# Fitting a nanobody to a helical site on a DNA ligase

A tyrosine, with its flat ring and hydrogen-bonding hydroxyl, stands out on the largely helical surface studied here. The target is a DNA ligase, or possibly one domain of it, from an unclassified Caudoviricetes phage, and the binder is a nanobody. Every structure and every effect on binding described here is computed, not measured in a laboratory.

Target sequence: MNLFSIAKKKQTEEIVQDDNSRKIYELINRRRRQMLIHSIIYYRLDANIIDDTTFNVWGRELLDLQTKYPEISKMVPMYEAFKNWDATTGYDLPMTNNHDIEVAKMLIKYEEVKNEK

Starting nanobody: QVQLVESGGGLVQAGGSLRLSCAASGFDSDDSLQWWYRQAPGKEREWVAAIFPGVGKTWYADSVKGRFTISRDNAKNTVYLQMNSLKPEDTAVYYCNVLDGVTGLVLTDYWGQGTQVTVSA

The predicted pose of the binder on its target:
């Protein structure tokens, strides 16, 4: 998403003065994307490409990071969608973005193809 | 750091061809999905072609299948979109996208700024 890319770059340059803060920013961003995309796969597309243990571990890690680093968390994309994240389910995440849905579909196709090679 | 630079857009008559380029660096191409999207005025952005170099596979939207070809030159870190038999409805800003970290499910998106394609009747 172009708005997220522009905001992410600008916020990263303004807040990430040390290596640890940058790593936390990037990890929160990654976990938010993972929770959203795999929730779309599960709830919208009736599929599953990771096991529940992996999803739950990543979800708990996201909760812990957002709790420990609230100021960094506010700067990472998708803050509004994840500010009340409680590591239970992705059912209530905003699963309507067309690019996110297409990413989810393509990851399912990728899982099918990599098993054929 | 990931950098994406699109080029190759322009004005072309219906039935003509264009080749778009996306110079894309700062990521592992074997662990990424690389896409072309387009957005016409007043419409939502839609994907048209995708390539996953790690498994040598490509995918196309039905509206462009048979007319567009996505490819990658690994030595140049460049993804191409060859667009043949262009129609006025192909008029749009075309965007390059990289989804990095597919095998590890990191799933970080990067977008280019876009290149305009205009197809006249």
């Amino acid at each position: 998403m172009n708005l997220f890319s522009i905001a992410k770059k600008k916020q990263t340059e303004e807040i990430v003065q040390d290596d640890n803060s940058r790593k936390i920013y990037e990890l929160i961003n990654r976990r938010r994307r993972q929770m959203l995309i795999h929730s779309i796969i599960y709830y919208r597309l009736d599929a599953n490409i990771i096991d529940d243990t992996t999803f739950n571990v990543w979800g708990r890690e996201l909760l812990d990071l957002q709790t420990k680093y609230p100021e960094i968390s506010k700067m990472v994309p998708m803050y509004e969608a994840f500010k009340n994240w409680d590591a239970t389910t992705g059912y209530d995440l905003p699963m309507t973005n067309n690019h996110d849905i297409e990413v989810a579909k393509m990851l399912i196709k990728y899982e099918e193809v990599k098993n054929e090679k | 750091q990931v950098q994406l630079v699109e080029s190759g857009g322009g004005l072309v008559q219906a039935g003509g061809s264009l080749r778009l380029s996306c110079a894309a660096s700062g990521f592992d191409s074997d662990d990424s999905l690389q896409w072309w999207y387009r957005q016409a005025p007043g419409k939502e952005r839609e994907w048209v072609a995708a390539i996953f170099p790690g498994v040598g596979k490509t995918w196309y939207a039905d509206s462009v299948k048979g007319r567009f070809t996505i490819s990658r030159d690994n030595a140049k870190n460049t993804v191409y979109l060859q667009m043949n038999s262009l129609k006025p409805e192909d008029t749009a800003v075309y965007y390059c996208n990289v989804l990095d970290g597919v095998t590890g499910l990191v799933l970080t998106d990067y977008w280019g700024q876009g290149t305009q394609v205009t197809v006249s009747a």

Residues are numbered sequentially along each chain, not by an antibody scheme. At the start, the nanobody's binding loops (CDR1, CDR2 and CDR3) and part of its framework cover two stretches of the target, roughly Arg30 to Trp58 and Asn98 to Val113, the latter including that tyrosine, Tyr110. All substitutions are in the nanobody, and each mutant is built from and compared with the best so far, called the working design.

## 1. Lysine 57 to glycine

Changing lysine 57 to glycine is predicted to leave the complex about as stable as before. This CDR2 lysine rests against the target's Val113, whereas glycine makes no lasting contact. Elsewhere, the binder's Asp109 is no longer near the like charge of the target's Asp100. Either the lysine contributes little or the two effects offset each other. The starting nanobody remains the working design.

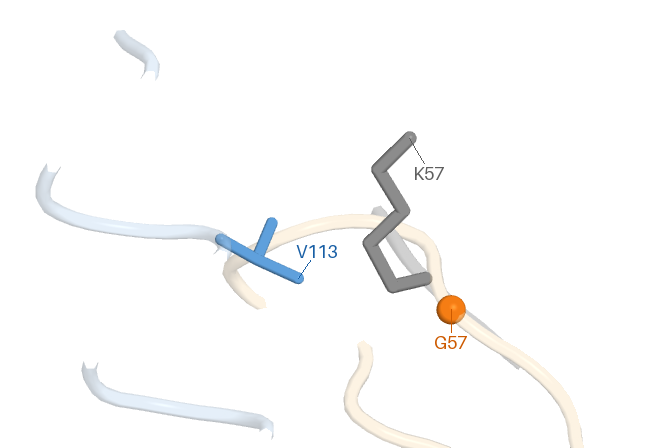
Lysine 57 to glycine beside the target's Val113, with the old side chain gray, the new one orange and target residues blue. Here and below, any dashes link polar atoms that lie close in one sampled model; the text follows the consensus of the predictions, so the two can differ.

## 2. Leucine 99 to valine and threonine 108 to aspartate

With leucine 99 changed to valine and threonine 108 to aspartate, both in CDR3, predicted recognition of the target is better. Valine keeps the leucine's contact with the target's Val103. The threonine only grazes the target's Asn29, but aspartate forms a salt bridge with its Arg30. Pairing opposite charges is a plausible source of the gain, though this mutant cannot separate the substitutions. Both are carried forward.

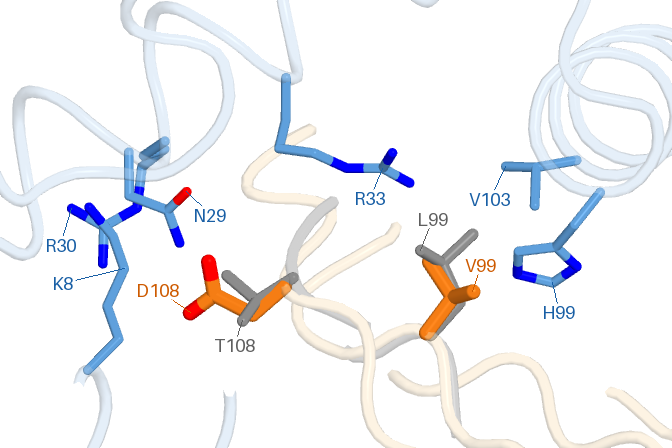
Leucine 99 to valine and threonine 108 to aspartate, with target residues including Asn29, Arg30 and Val103.

## 3. Valine 55 to isoleucine

The expectation is that valine 55 to isoleucine greatly strengthens binding. In the working design this CDR2 valine touches the target's Tyr110; isoleucine, one carbon larger, spans both Tyr110 and Val113. New contacts also join the binder's Phe52, Thr103 and Leu105 to the target's Met106, Tyr110 and Ile49, respectively. Fuller hydrophobic packing seems to settle both CDR2 and CDR3, and Ile55 joins the working design.

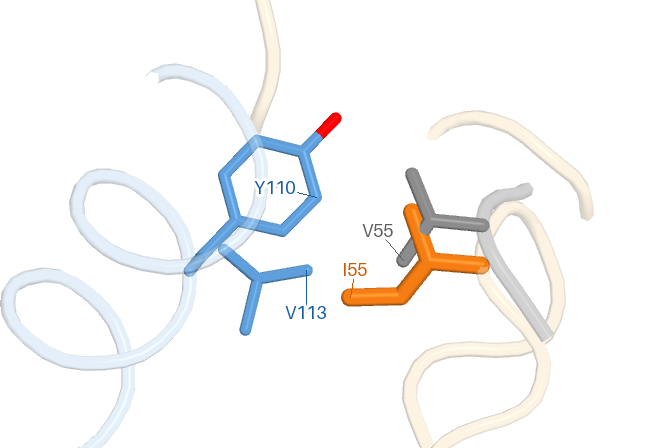
Valine 55 to isoleucine beside the target's Tyr110 and Val113.

## 4. Phenylalanine 52 to arginine and threonine 103 to leucine

Phenylalanine 52 to arginine, together with threonine 103 to leucine, is predicted to destabilize the complex severely. Before the change, Phe52 in CDR2 lies against the target's Met106 and Tyr110, and Thr103 in CDR3 meets the same tyrosine. The mutant cannot be placed reliably on the target, so its contacts are unknown. Putting a charge into a hydrophobic patch could be costly, but either substitution may be responsible, and neither is kept.

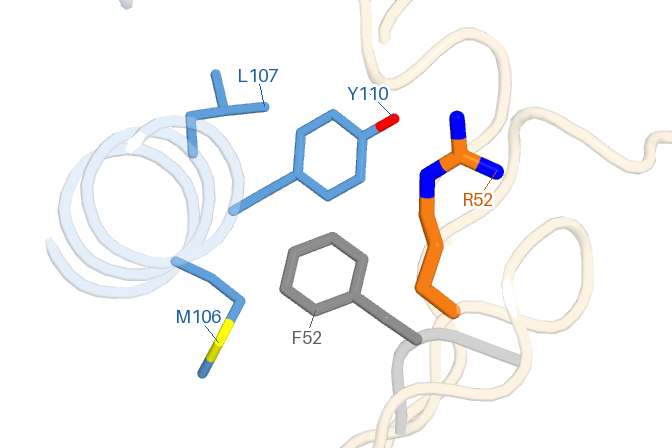
Phenylalanine 52 to arginine near the target's Met106, Leu107 and Tyr110.

## 5. Threonine 103 to tryptophan

In the threonine 103 to tryptophan mutant, modelled recognition is much poorer. Tryptophan retains the contact with the target's Tyr110 and extends to its Lys114, but the binder's Phe52 loses the target's Met106. The large ring may disturb neighboring packing, so reaching farther need not mean fitting better. The working design keeps threonine.

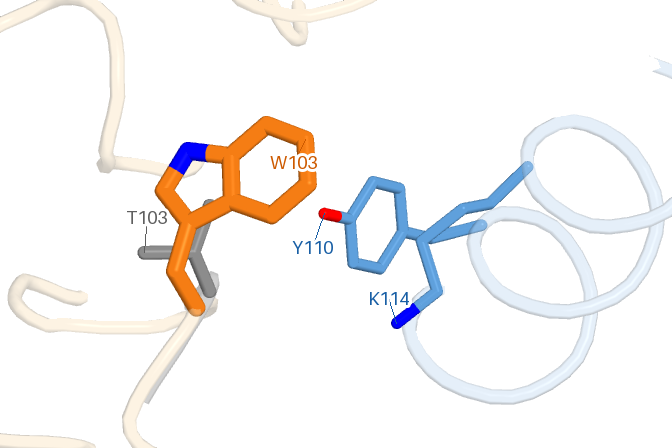
Threonine 103 to tryptophan with the target's Tyr110 and Lys114.

## 6. Leucine 33 to tyrosine

Leucine 33 to tyrosine is expected to weaken binding sharply. Both side chains at this CDR1 position touch the target's Met106, and tyrosine adds a hydrogen bond to that residue's backbone. However, the binder's Phe52 parts from Met106, and its Val102 from the target's Leu107. The ring probably crowds a hydrophobic cluster, costing more than the hydrogen bond repays. Leucine stays.

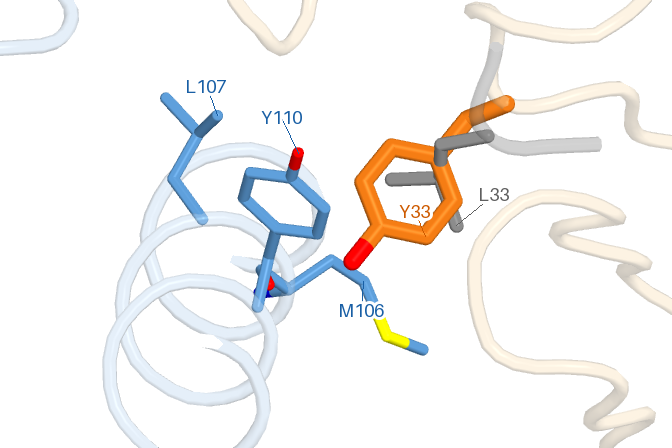
Leucine 33 to tyrosine near the target's Met106, Leu107 and Tyr110.

## 7. Aspartate 108 to asparagine

The predicted effect of aspartate 108 to asparagine is a less stable complex. Asparagine has nearly the same shape but no charge: the salt bridge to the target's Arg30 gives way to a faint contact with its Asn29. The binder's Leu105 also trades the target's Ile49 for Trp58. This near match in shape suggests that the charge itself matters, and aspartate is retained.

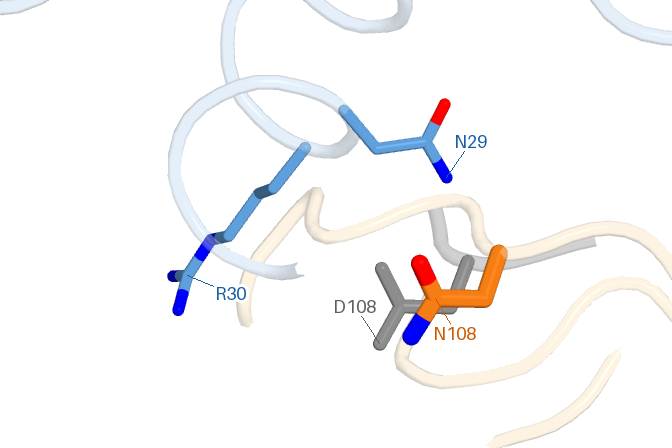
Aspartate 108 to asparagine beside the target's Asn29 and Arg30.

## 8. Threonine 103 to tyrosine

With threonine 103 changed to tyrosine, computed recognition is poorer. The new ring still meets the target's Tyr110, but the binder's Trp35 loses the target's His99, Phe52 loses the target's Met106, and Leu105 shifts from the target's Ile49 to Trp58. As with tryptophan, an aromatic side chain here appears to unsettle the wider interface. The working design is unchanged.

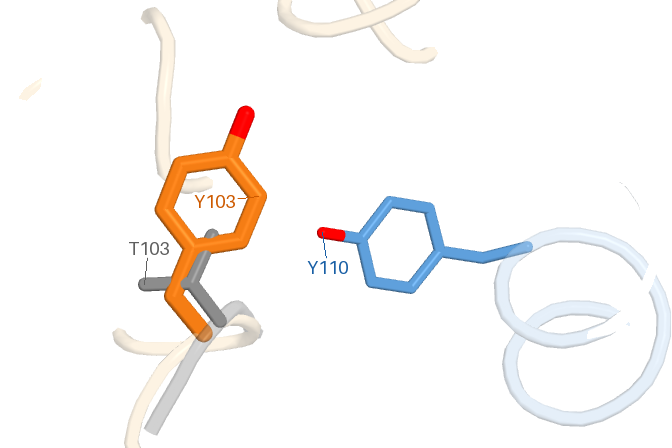
Threonine 103 to tyrosine next to the target's Tyr110.

## 9. Phenylalanine 52 to leucine and isoleucine 55 to methionine

Phenylalanine 52 to leucine, paired with isoleucine 55 to methionine, gives much weaker predicted binding. Leucine keeps the target's Tyr110 but misses Met106, while methionine preserves isoleucine's contacts with Tyr110 and Val113. In CDR3, Leu105 loses the target's Ile49, and the binder's Leu107 loses its backbone hydrogen bond to the target's Arg33. Hydrophobic character alone seems insufficient without the matching shape, although the loss cannot be assigned to one substitution. Both are dropped.

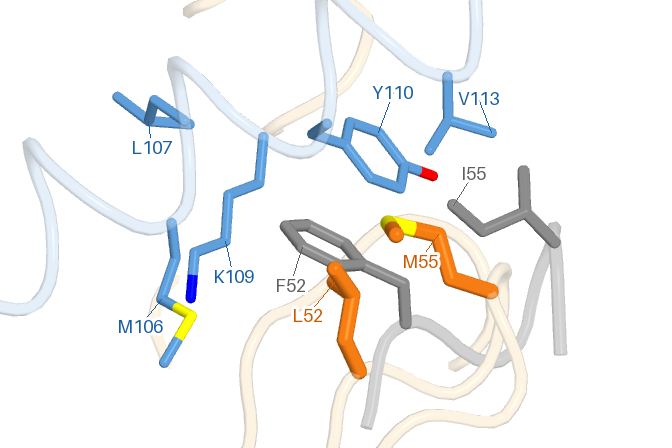
Phenylalanine 52 to leucine and isoleucine 55 to methionine, with target residues including Met106, Tyr110 and Val113.

## 10. Asparagine 97 to leucine

Asparagine 97 to leucine is modelled as strongly destabilizing the complex. At the base of CDR3, asparagine only brushes the target's His99, while leucine presses against it. The binder's Trp35 then loses that histidine, Phe52 loses the target's Met106, and Leu105 swaps the target's Ile49 for Trp58. Leucine may intrude on space the framework tryptophan uses, so asparagine remains.

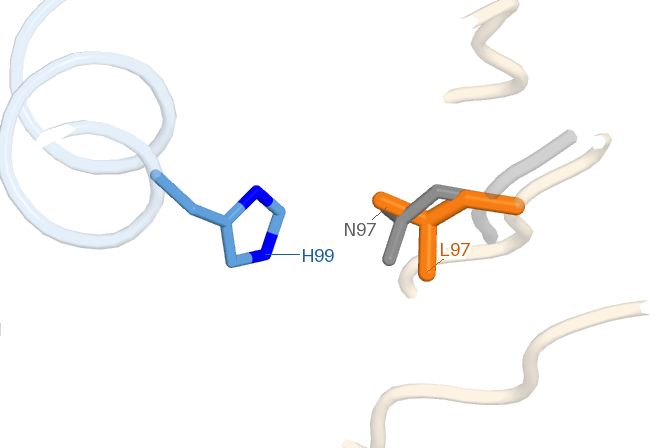
Asparagine 97 to leucine beside the target's His99.

## 11. Aspartate 108 to serine

In the aspartate 108 to serine mutant, predicted recognition is far poorer. The short, neutral serine gives up the salt bridge to the target's Arg30 and finds no stable partner. The binder's Leu105 also loses the target's His38, Ile49 and Ile50. Taken with the asparagine mutant, this suggests that the salt bridge helps hold CDR3 in place. The working design keeps aspartate.

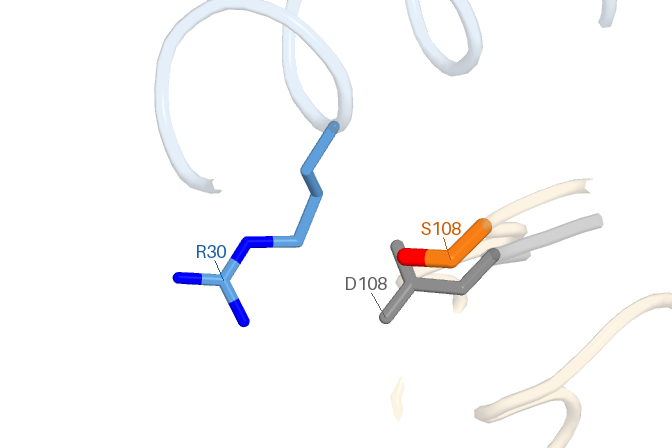
Aspartate 108 to serine near the target's Arg30.

## 12. Phenylalanine 52 to tryptophan

The expectation for phenylalanine 52 to tryptophan is much weaker binding. Tryptophan touches the target's Tyr110 but not Met106. The binder's Val102 loses that tyrosine, and Leu105 moves from the target's Ile49 to Trp58. This single substitution shows that an aromatic ring is not enough. Since leucine also misses Met106, phenylalanine may have the particular shape needed to bridge both target residues, and it stays.

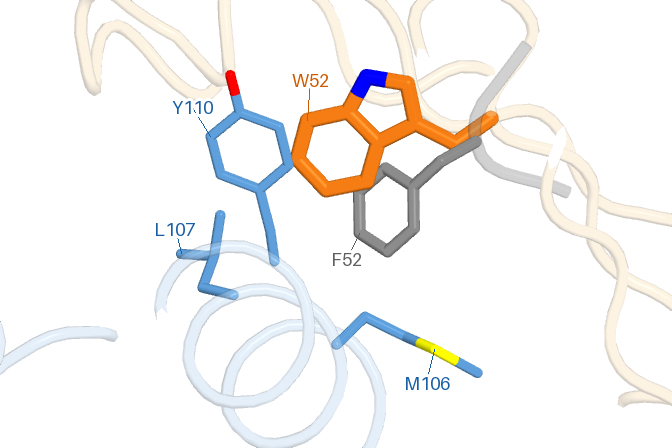
Phenylalanine 52 to tryptophan near the target's Met106, Leu107 and Tyr110.

## 13. Threonine 103 to alanine

Changing threonine 103 to alanine is predicted to destabilize the complex. Alanine scarcely reaches the target's Tyr110, and the binder's Leu105 loses the target's Ile49. With both larger and smaller replacements faring worse, threonine's compact, branched shape seems well matched to this spot. It is retained.

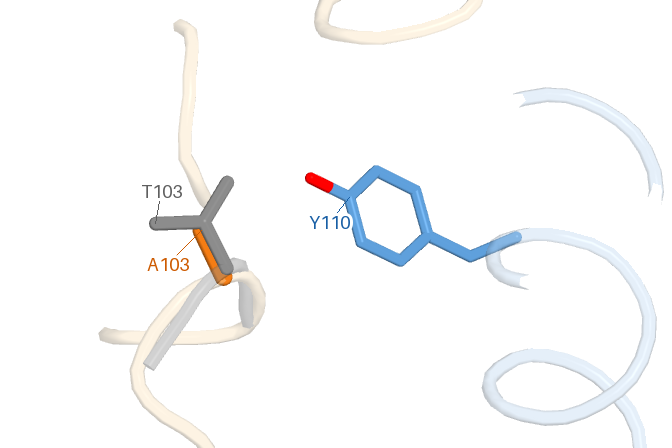
Threonine 103 to alanine beside the target's Tyr110.

## 14. Glycine 101 to aspartate

With glycine 101 changed to aspartate, modelled recognition is poorer. Neither residue at this CDR3 position makes a lasting contact with the target, though the binder's Leu105 again exchanges the target's Ile49 for Trp58. Direct contacts do not explain the result. Glycine may permit a backbone turn that aspartate resists, and the working design keeps it.

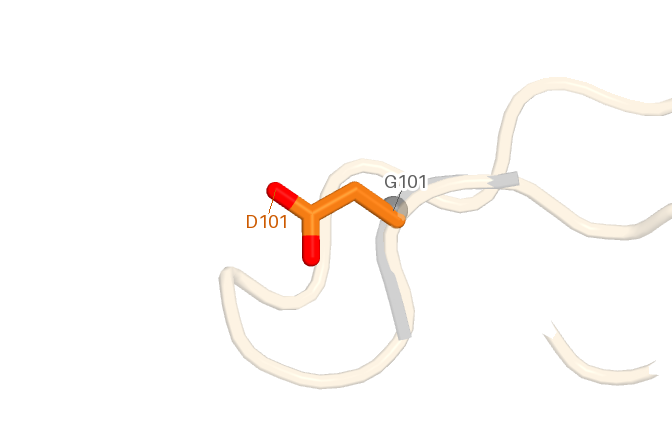
Glycine 101 to aspartate, with no target residue close enough to be drawn.

## 15. Glycine 54 to aspartate

Glycine 54 to aspartate is expected to strengthen binding. This CDR2 glycine has no consistent partner, whereas aspartate lies against the target's Tyr110 and hydrogen bonds to it. A carboxylate is a good acceptor for a tyrosine hydroxyl, and here it is added without any existing contact being lost, which probably explains the gain. Asp54 enters the working design.

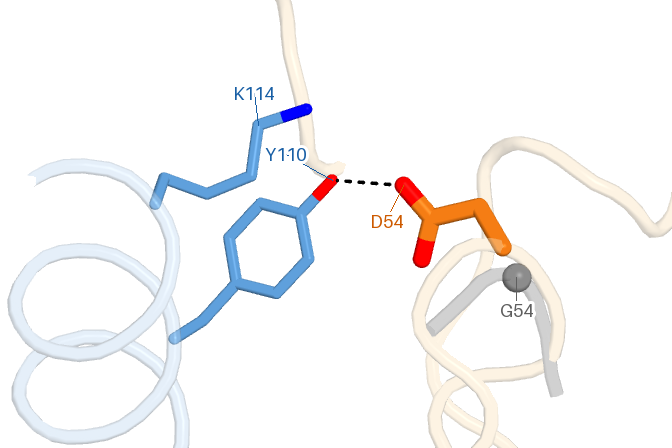
Glycine 54 to aspartate near the target's Tyr110 and Lys114.

## 16. Valine 106 to asparagine

Valine 106 to asparagine leaves the predicted stability of the complex about the same. Both CDR3 side chains touch the target's Arg30, but the backbone hydrogen bond from this position to the target's Gln34 disappears, as does the contact between the binder's Leu105 and the target's Ile49. The contacts do not explain why these losses cost so little, and they caution against blaming other outcomes on Ile49 alone. Valine remains.

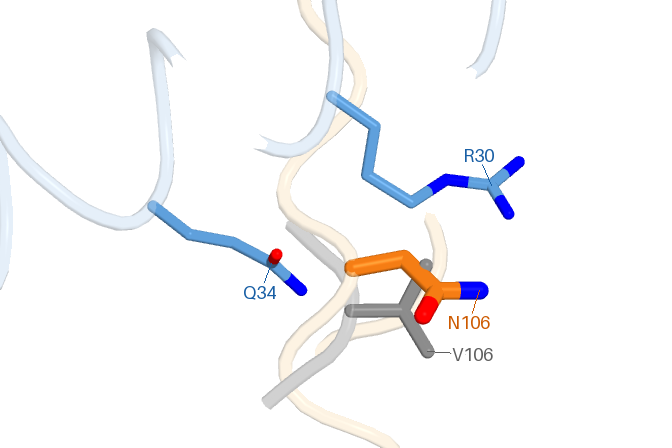
Valine 106 to asparagine beside the target's Arg30 and Gln34.

## The final design

The best design overall is mutant 15, which carries glycine 54 to aspartate, valine 55 to isoleucine, leucine 99 to valine and threonine 108 to aspartate. It is predicted to bind far better than the starting nanobody, and its interface is modelled with confidence.

Final nanobody: QVQLVESGGGLVQAGGSLRLSCAASGFDSDDSLQWWYRQAPGKEREWVAAIFPDIGKTWYADSVKGRFTISRDNAKNTVYLQMNSLKPEDTAVYYCNVVDGVTGLVLDDYWGQGTQVTVSA

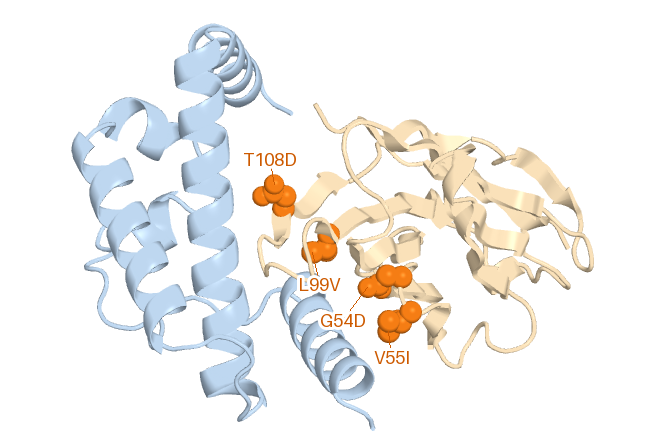
The whole final complex, with the target pale blue, the binder pale orange and the side chains that differ from the start shown as orange spheres.

## What this target wants from a binder

The predictions favor close, carefully sized packing around the target's Met106, Tyr110 and Val113. On the binder, that means leucine at 33, phenylalanine at 52, isoleucine at 55 and threonine at 103, with aspartate at 54 hydrogen bonding to the tyrosine. They also favor a negative charge at binder position 108, facing the target's Arg30.

Other modelled contacts are present throughout or in the final design but are never directly varied. The binder's Asp109 pairs with the target's Arg33, and its Trp35, Tyr37 and Trp111 surround the target's His99. Its Leu105 nestles among the target's His38, Ile49, Ile50 and Trp58, while the CDR3 backbone hydrogen bonds to the target's Arg33 and Gln34.

The predictions argue against larger rings at binder positions 33, 52 and 103, alanine at 103, leucine at 97, aspartate at 101 and neutral replacements for Asp108. Positions 57 and 106 tolerate the one substitution tried at each. Above all, the predictions favor a new contact that leaves the surrounding packing intact.